# Fitting a nanobody to an alpha fucosidase A-like domain

A surface that mixes hydrophobic side chains, arginines and exposed backbone poses a chemical problem: a binder must cover the nonpolar parts while providing for any polar groups it buries. The site considered here, on an alpha fucosidase A-like C-terminal domain-containing protein from Streptomyces, presented that mixture across its loops and strands. All structures and binding effects described were computed rather than measured.

Target sequence: MEILPALPAAWPDGSVRGLRARGGVTVDITWAGGEPTRIVVTASRTGELTLHSGLFTGGEKKMKARAGGRYVFTG

Starting nanobody: QVQLVESGGGLVQPRGSLRLSCAASGFTSSIIFVSWYRQAPGKEREMVSTILTNGDGTNYSDSVKGRFTISRDNAKNTVYLHMNSLKPEDTAVYYCNAKALSGNPWGQGTQVTVSS

Co-folded model of the target and the binder:
């Protein structure tokens, strides 16, 4: 999933909560300067996830999520 | 995947009004933003207005501030562009675009023509 692929030029800072992704995943995103600064992943199911974001070295992060887990990523 | 379909374009007189719709289908709960863009013949596509799907805010280009209003109906998965005080310069194909966790789809566009 791509966390924040591009922003409108008029919206460099903001946040969104409760985005749904496949596999029982909820995502909250905070951004500043047009870039994500905080990603929160909450999982209802155990499974593997791949996150695509400029927040991560190499542009992606692979992880295993546990059911009921909450995972916080910052820059 | 998210798919978008625009509707509501047409021919309108100057100072008239028109409402465009952008209907989303598929995995719409992954949508972060919906934006309206427009492209006149021989010009680059330009942003018109943007809305967060959770209702936290809206933005407008300077050329449409005070005349256009963006809104949404989450129950219908539809974003609207309310266009008032239309000018010949607003003539363009209007496109909606979504930024989603699952992709960045564009609609096919709807033509708006402002002419007397």
């Amino acid at each position: 999933m791509e966390i924040l692929p591009a922003l409108p030029a008029a919206w460099p800072d903001g946040s969104v909560r409760g985005l749904r992704a496949r596999g029982g995943v909820t995502v909250d995103i905070t951004w500043a300067g047009g870039e994500p600064t905080r990603i929160v992943v909450t999982a209802s199911r155990t499974g593997e996830l791949t996150l695509h974001s400029g927040l991560f070295t190499g542009g992606e992060k692979k992880m295993k999520a546990r059911a009921g887990g909450r995972y916080v990523f910052t820059g | 995947q998210v798919q978008l379909v625009e509707s509501g374009g047409g021919l309108v007189q100057p100072r008239g009004s028109l409402r465009l719709s952008c209907a989303a289908s598929g995995f719409t709960s992954s949508i972060i933003f919906v934006s309206w863009y427009r492209q006149a013949p021989g010009k680059e596509r330009e942003m018109v207005s943007t809305i967060l799907t959770n209702g936290d805010g809206t933005n407008y280009s300077d050329s449409v501030k005070g005349r256009f209003t963006i809104s949404r109906d989450n129950a219908k998965n539809t974003v609207y562009l309310h266009m008032n005080s239309l000018k010949p310069e607003d003539t363009a194909v209007y496109y909606c675009n979504a930024k989603a966790l699952s992709g960045n789809p564009w609609g096919q566009g709807t033509q708006v023509t402002v002419s007397s």

Numbering runs sequentially along each chain and follows no antibody scheme. A script chose the mutations, making each candidate from the template, the best design up to that point.

Initially, the binder's CDR1 laid F27 and S29 against target R20, I32 against target L19, and F33 among target L7, P8, W11 and W31. CDR2 gathered mainly around target W11, while L101 in CDR3 met target M1, I3, L19 and V27.

## CDR3 and the target's loops

S102Y was predicted to bind more tightly than the starting design. The serine in CDR3 had no steady partner, whereas tyrosine rested against target M1, A21 and R22 and hydrogen bonded to the R22 backbone. Its greater reach probably let it use both the nonpolar and polar features of this patch. This candidate became the template.

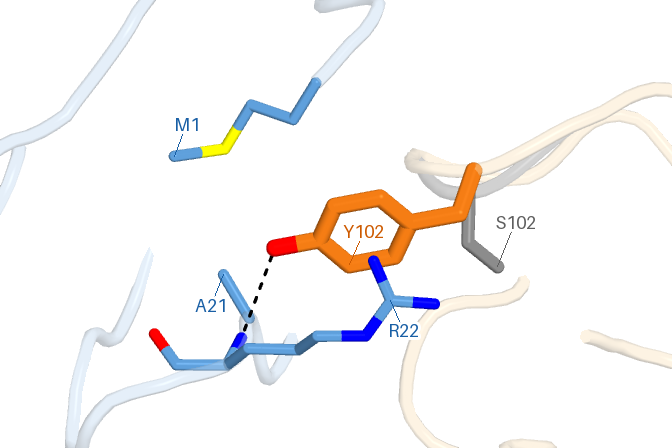
S102Y is shown with target M1, A21 and R22, with the old side chain gray, the new one orange and target residues blue. In every panel, a dashed line is a polar contact in that particular model; the discussion ignores those that don't recur across predictions.

K99Y left predicted binding about the same. Lysine at this CDR3 position touched only target P5; tyrosine lay along target L4, P5, L7 and P8 and hydrogen bonded to the backbone of L4 and P5. Elsewhere, binder T50 gained a hydrogen bond to target W11, and binder I32 lost target P5. The added contacts brought no clear benefit, and the template kept K99.

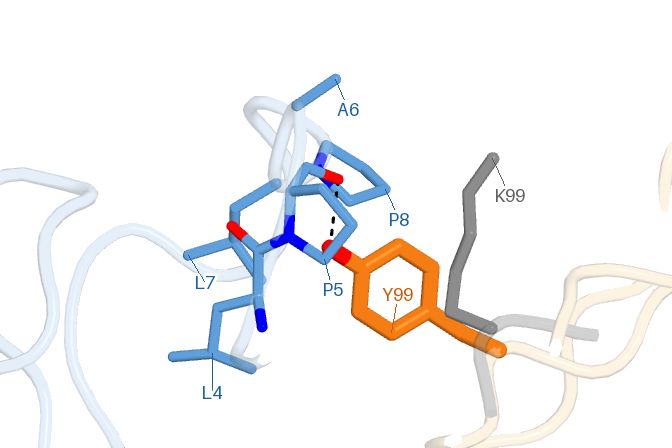
K99Y is shown beside the target loop from L4 to P8.

N59A also had a neutral predicted effect. The CDR2 asparagine had touched target A10 and W11, and alanine retained only W11. The A10 contact therefore seemed to contribute little in this template, which stayed unchanged.

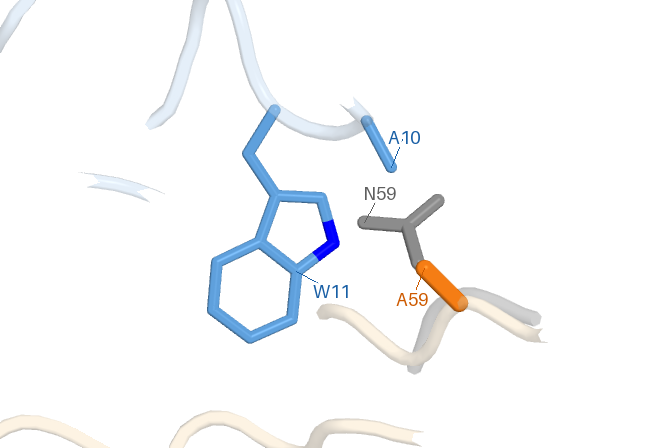
N59A is shown with target A10 and W11.

Y102D was expected to be a weaker binder. Aspartate formed a salt bridge with target R22 but gave up the tyrosine's backbone hydrogen bond and its packing against target M1, A21 and R22. A charge pair, which competes with hydration, apparently could not repay that loss.

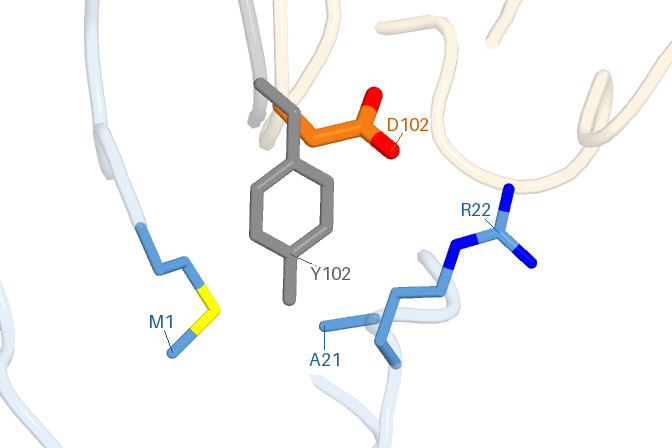
Y102D is shown with target M1, A21 and R22.

For L101H, the predicted effect was strongly negative. Leucine had nestled against target M1, L19 and A21, with a main-chain hydrogen bond to target E2. The candidate could not be placed reliably on the target, so its contacts were unknown, but a polar imidazole plausibly suited this hydrophobic patch poorly.

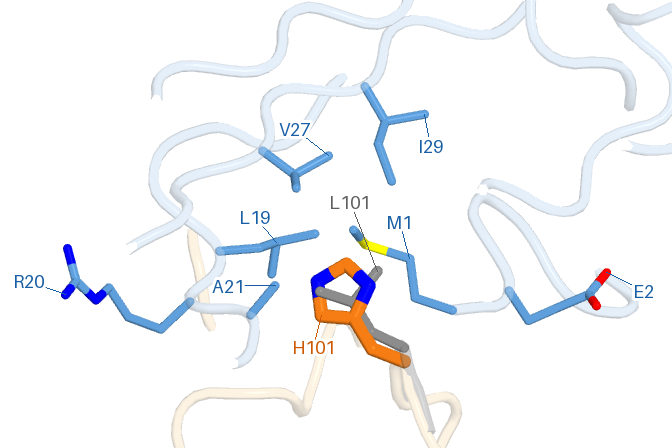
L101H is laid onto the earlier design's pose, near target M1, E2, L19, A21 and V27.

## Where the three CDRs met the target's N-terminal loops

F33M+G57W+N104S was predicted to bind more weakly. In CDR1, methionine kept the phenylalanine's contact with target L7 but exchanged target P8 for W11. In CDR2, tryptophan reached target W11 and P12, where glycine had only grazed W11. Binder position 104 stayed at the fringe of target P5, and binder I32 lost its contact there. No single mutation could be blamed.

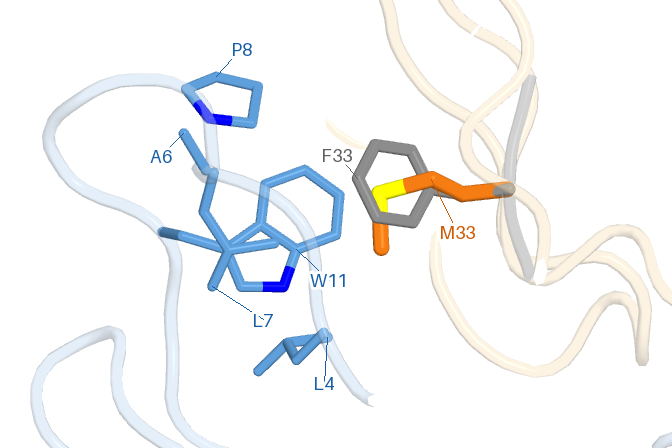
F33M is shown with target L4, A6, L7, P8 and W11.

L52S+K99W+N104F had a large negative predicted effect and gave no dependable bound structure. It removed a CDR2 leucine that had leaned on target W11 and W31, and put bulky rings at CDR3 positions near target P5. Lost packing or crowding could have been responsible.

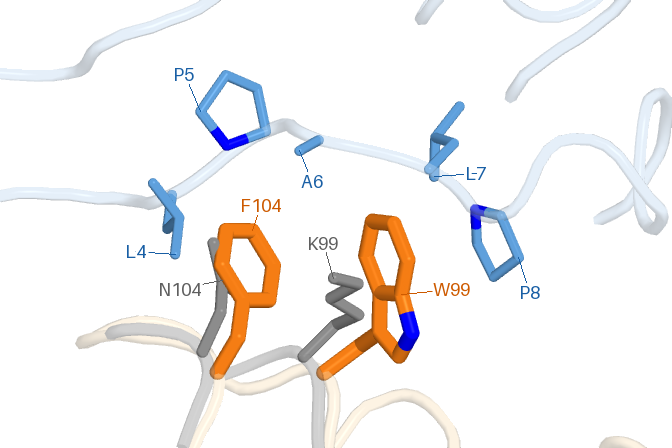
K99W and N104F are shown beside target L4 through P8.

F33I+K99Y+L101W was expected to be a stronger binder and became the template. Tryptophan kept the leucine's contacts with target M1, L19 and A21, extended to target I3, V27 and I29, and hydrogen bonded to the backbone of target R20 in place of E2. Tyrosine spread beyond the lysine's contact with target P5 to cover L4 through P8, bonding to the L4 and P5 backbone. Isoleucine met target P8 and W11 instead of L7 and P8.

Binder T50 and N54 also gained hydrogen bonds, while binder F27, I32 and Y102 each lost some packing. Fuller coverage of the hydrophobic patch by tryptophan was an attractive explanation, since K99Y alone had been neutral, but F33I or cooperation among the mutations could also have mattered.

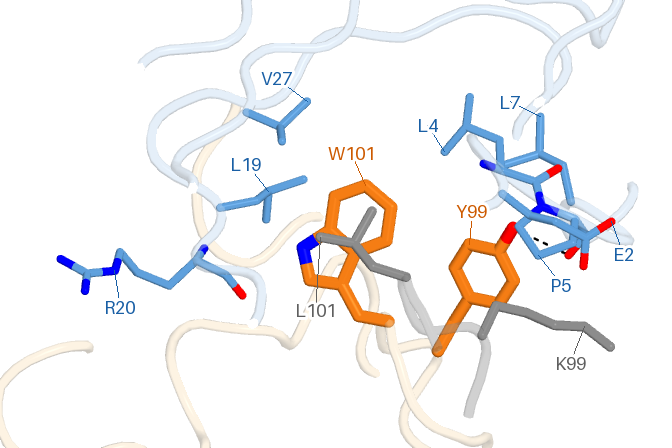
L101W and K99Y are shown with target E2, L4, P5, L7, L19, R20 and V27.

Y99F was predicted to bind far more weakly than this new template. Phenylalanine retained the ring that had lain along target L4 through P8 but lacked the hydroxyl, and no reliable pose emerged. This suggested that the tyrosine's hydrogen bonding to the target backbone mattered here, although introducing it into an earlier template had made little difference.

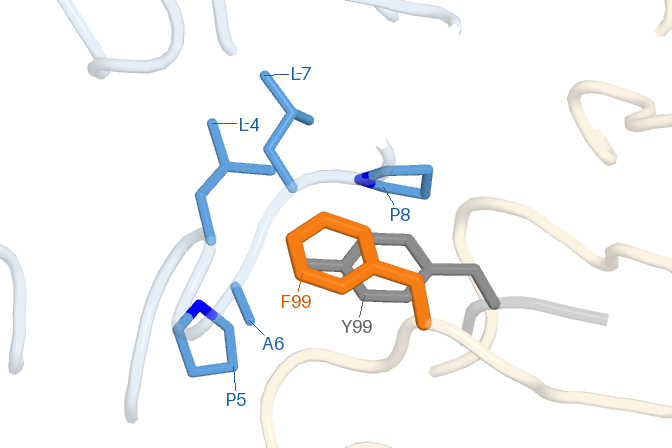
Y99F is shown with target L4, P5, A6, L7 and P8.

With L52G+T58S+Y99F, the predicted effect was again strongly negative, and the binding geometry was uncertain. Glycine removed the side chain that had contacted target W11, V16 and W31, whereas binder T58 had merely brushed W11. Because Y99F alone had caused a large drop, the result said little about either CDR2 mutation.

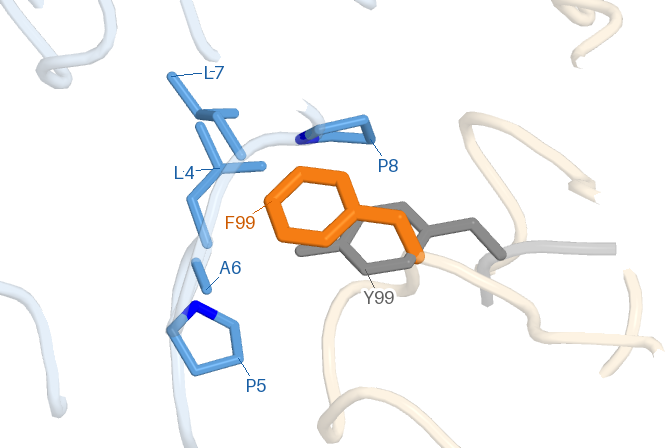
Y99F, from the combined candidate, is shown beside target L4 through P8.

## The edge at target R20 and R22

S29Y+S30E+Y102K was expected to be a much weaker binder. In CDR1, tyrosine still touched target R20 but lost the serine's main-chain hydrogen bond to it. Glutamate, replacing a serine that hardly reached R20, formed a salt bridge with target R22. Lysine found no steady partner where tyrosine had held target A21 and R22, and binder F27 came away from target R20 and A21. As with Y102D, a new salt bridge apparently failed to offset other losses, though the mutations' shares could not be separated.

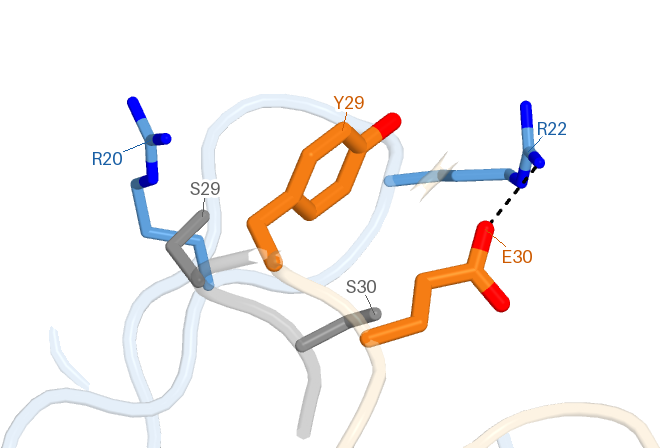
S29Y and S30E are shown with target R20 and R22.

## CDR2 around target W11 and the neighbouring strand

G57I had a strongly negative predicted effect. Glycine had scarcely touched target W11, and the isoleucine candidate had no trustworthy pose. A branched side chain may have lacked room or disfavored the backbone shape of CDR2.

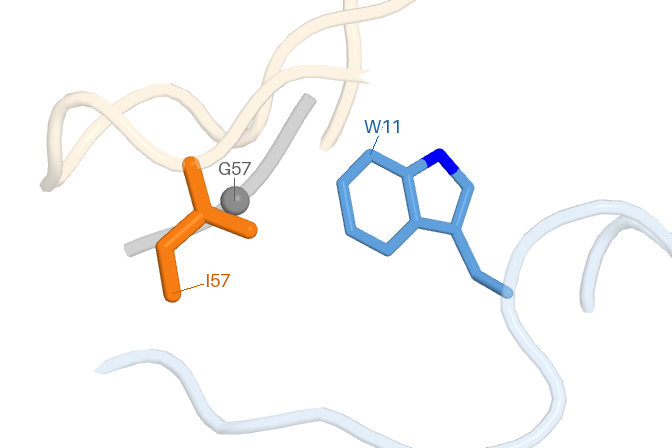
G57I is shown near target W11.

I51M was predicted to bind much more weakly. Both side chains made only glancing contact with target W11, although binder N54 lost a hydrogen bond to the backbone of target R17. The direct contacts did not explain so large a drop; isoleucine may have supported CDR2 from within.

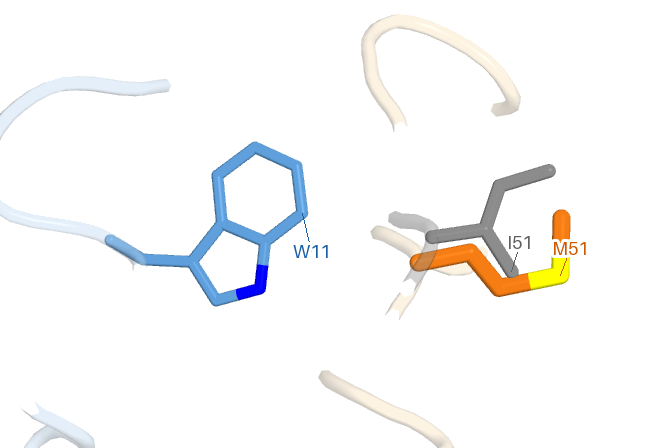
I51M is shown near target W11.

L52S, now alone, was expected to be a far weaker binder. Leucine had bridged target W11, V16 and W31, and with serine the complex could not be modelled with confidence. A small polar group presumably could not cover this hydrophobic cluster, consistent with both earlier combinations that shortened this side chain.

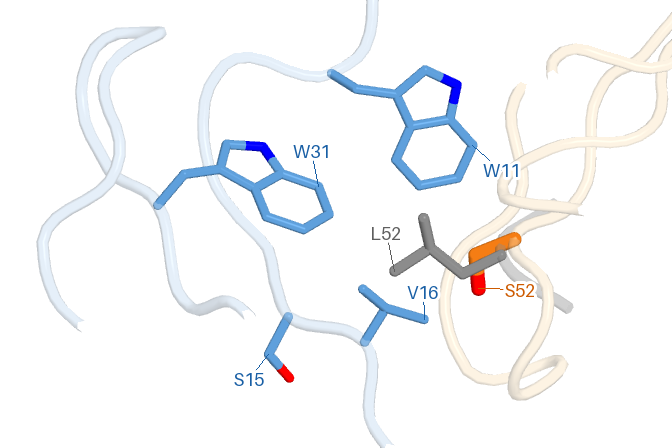
L52S is shown with target W11, S15, V16 and W31.

The predicted effect of T50N+Y99R+Y102I was large and negative. It replaced residues that each combined packing with hydrogen bonding: threonine at target W11, and the tyrosines at the target's L4 to P8 loop and at R22. With no credible bound model, the damage could not be apportioned.

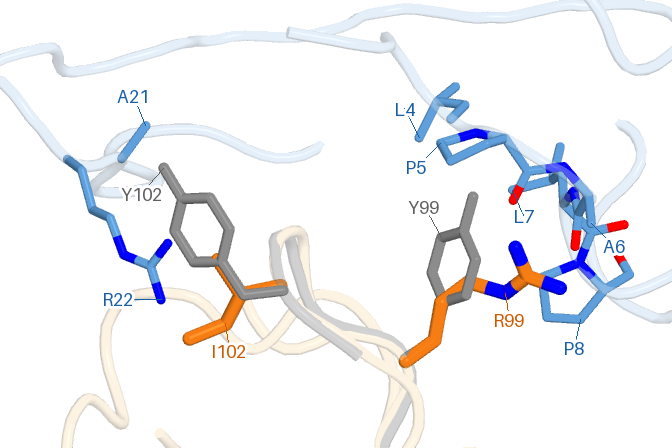
Y99R and Y102I are laid onto the earlier design's pose, with target L4 through P8, A21 and R22.

N54R was predicted to bind more tightly and was carried forward into the template. Arginine preserved the main-chain hydrogen bond to target R17, gave up the asparagine's additional bond to that backbone, and gained packing against target L19. No salt bridge appeared, so the benefit may have come from the long aliphatic portion of arginine more than from its charge.

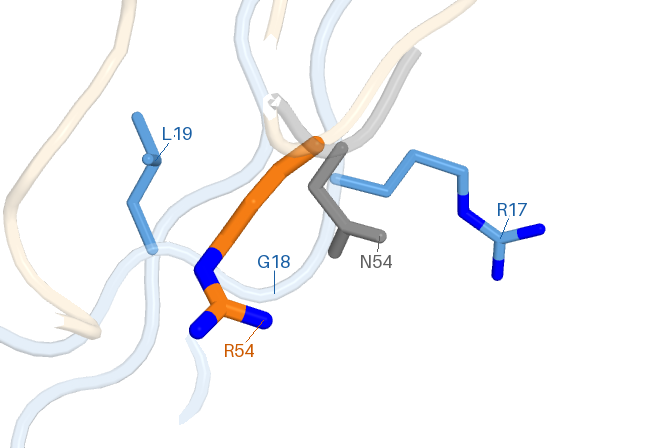
N54R is shown with target R17, G18 and L19.

G57L was expected to be a much weaker binder than the updated template. Where glycine had only skimmed target W11, leucine yielded no reliable complex. Tryptophan, isoleucine and leucine had now all appeared here in candidates with poorer predictions, suggesting a need for glycine's small size or backbone freedom.

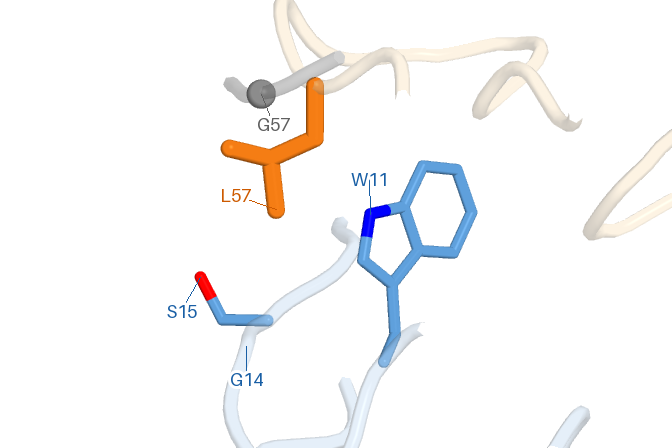
G57L is shown with target W11, G14 and S15.

## Binder position 99 and the target's L4 to P8 loop

Y99G had a strongly negative predicted effect. Deleting the side chain removed the means of covering target L4, P5, L7 and P8 and of reaching their backbone, and the pose became uncertain. Glycine may also have loosened CDR3.

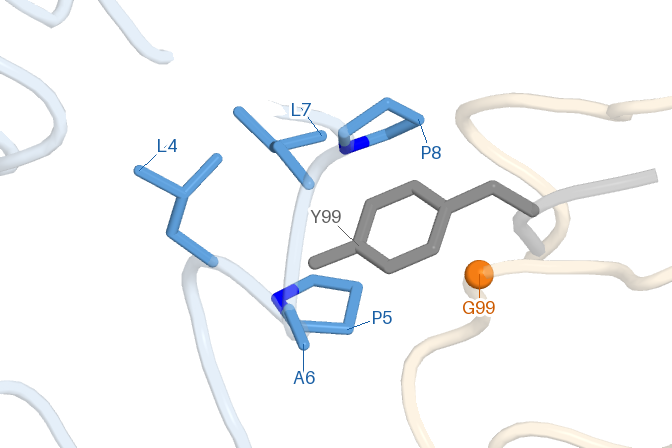
Y99G is shown beside target L4 through P8.

Y99Q was predicted to bind far more weakly. Glutamine hydrogen bonded to the backbone of target A6 instead of L4 and P5, and reproduced none of the ring's packing. Some contacts were gained elsewhere, but binder W101 lost target I3 and I29. Together with Y99F, this implied that neither a polar group nor a ring sufficed alone.

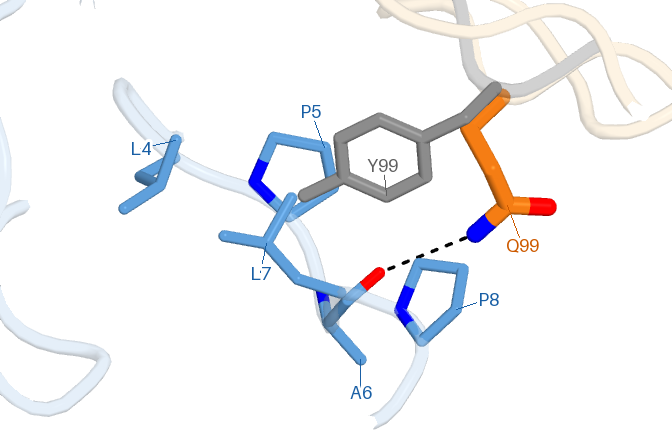
Y99Q is shown with target L4, P5, A6, L7 and P8.

## The interface as a whole

The best design overall was the N54R candidate, carrying F33I+N54R+K99Y+L101W+S102Y relative to the start. It was predicted to bind far more tightly than the starting nanobody, with a confidently modelled interface.

Final sequence: QVQLVESGGGLVQPRGSLRLSCAASGFTSSIIIVSWYRQAPGKEREMVSTILTRGDGTNYSDSVKGRFTISRDNAKNTVYLHMNSLKPEDTAVYYCNAYAWYGNPWGQGTQVTVSS

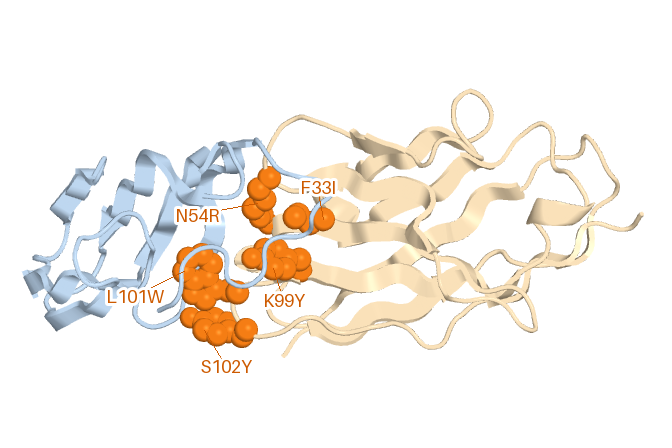
The final complex is shown with the target pale blue, the binder pale orange and side chains that differ from the start as orange spheres.

The predictions favored an aromatic CDR3. Tyrosines at binder positions 99 and 102 joined packing to backbone hydrogen bonds, at the target's L4 to P8 loop and at target R22 respectively. Between them, position 101 suited a large hydrophobic residue, with tryptophan, adopted alongside I33 and Y99, covering target M1, I3, L19, A21, V27 and I29.

In CDR2, they favored hydrophobic L52 against target W11, V16 and W31, and a long side chain, R54, reaching target L19. Binder I51 and G57 were worth preserving despite scant contact, while N59 tolerated alanine in an early template. Binder T50 hydrogen bonded to target W11, and F27 and S29 in CDR1 held the edge at target R20, though none of these was tested alone.

The predictions disfavored small or polar replacements at binder positions 52 and 101, bulk at 57, loss of either the ring or the hydroxyl of Y99 once W101 and I33 were present, and trading Y102 for a salt bridge to target R22.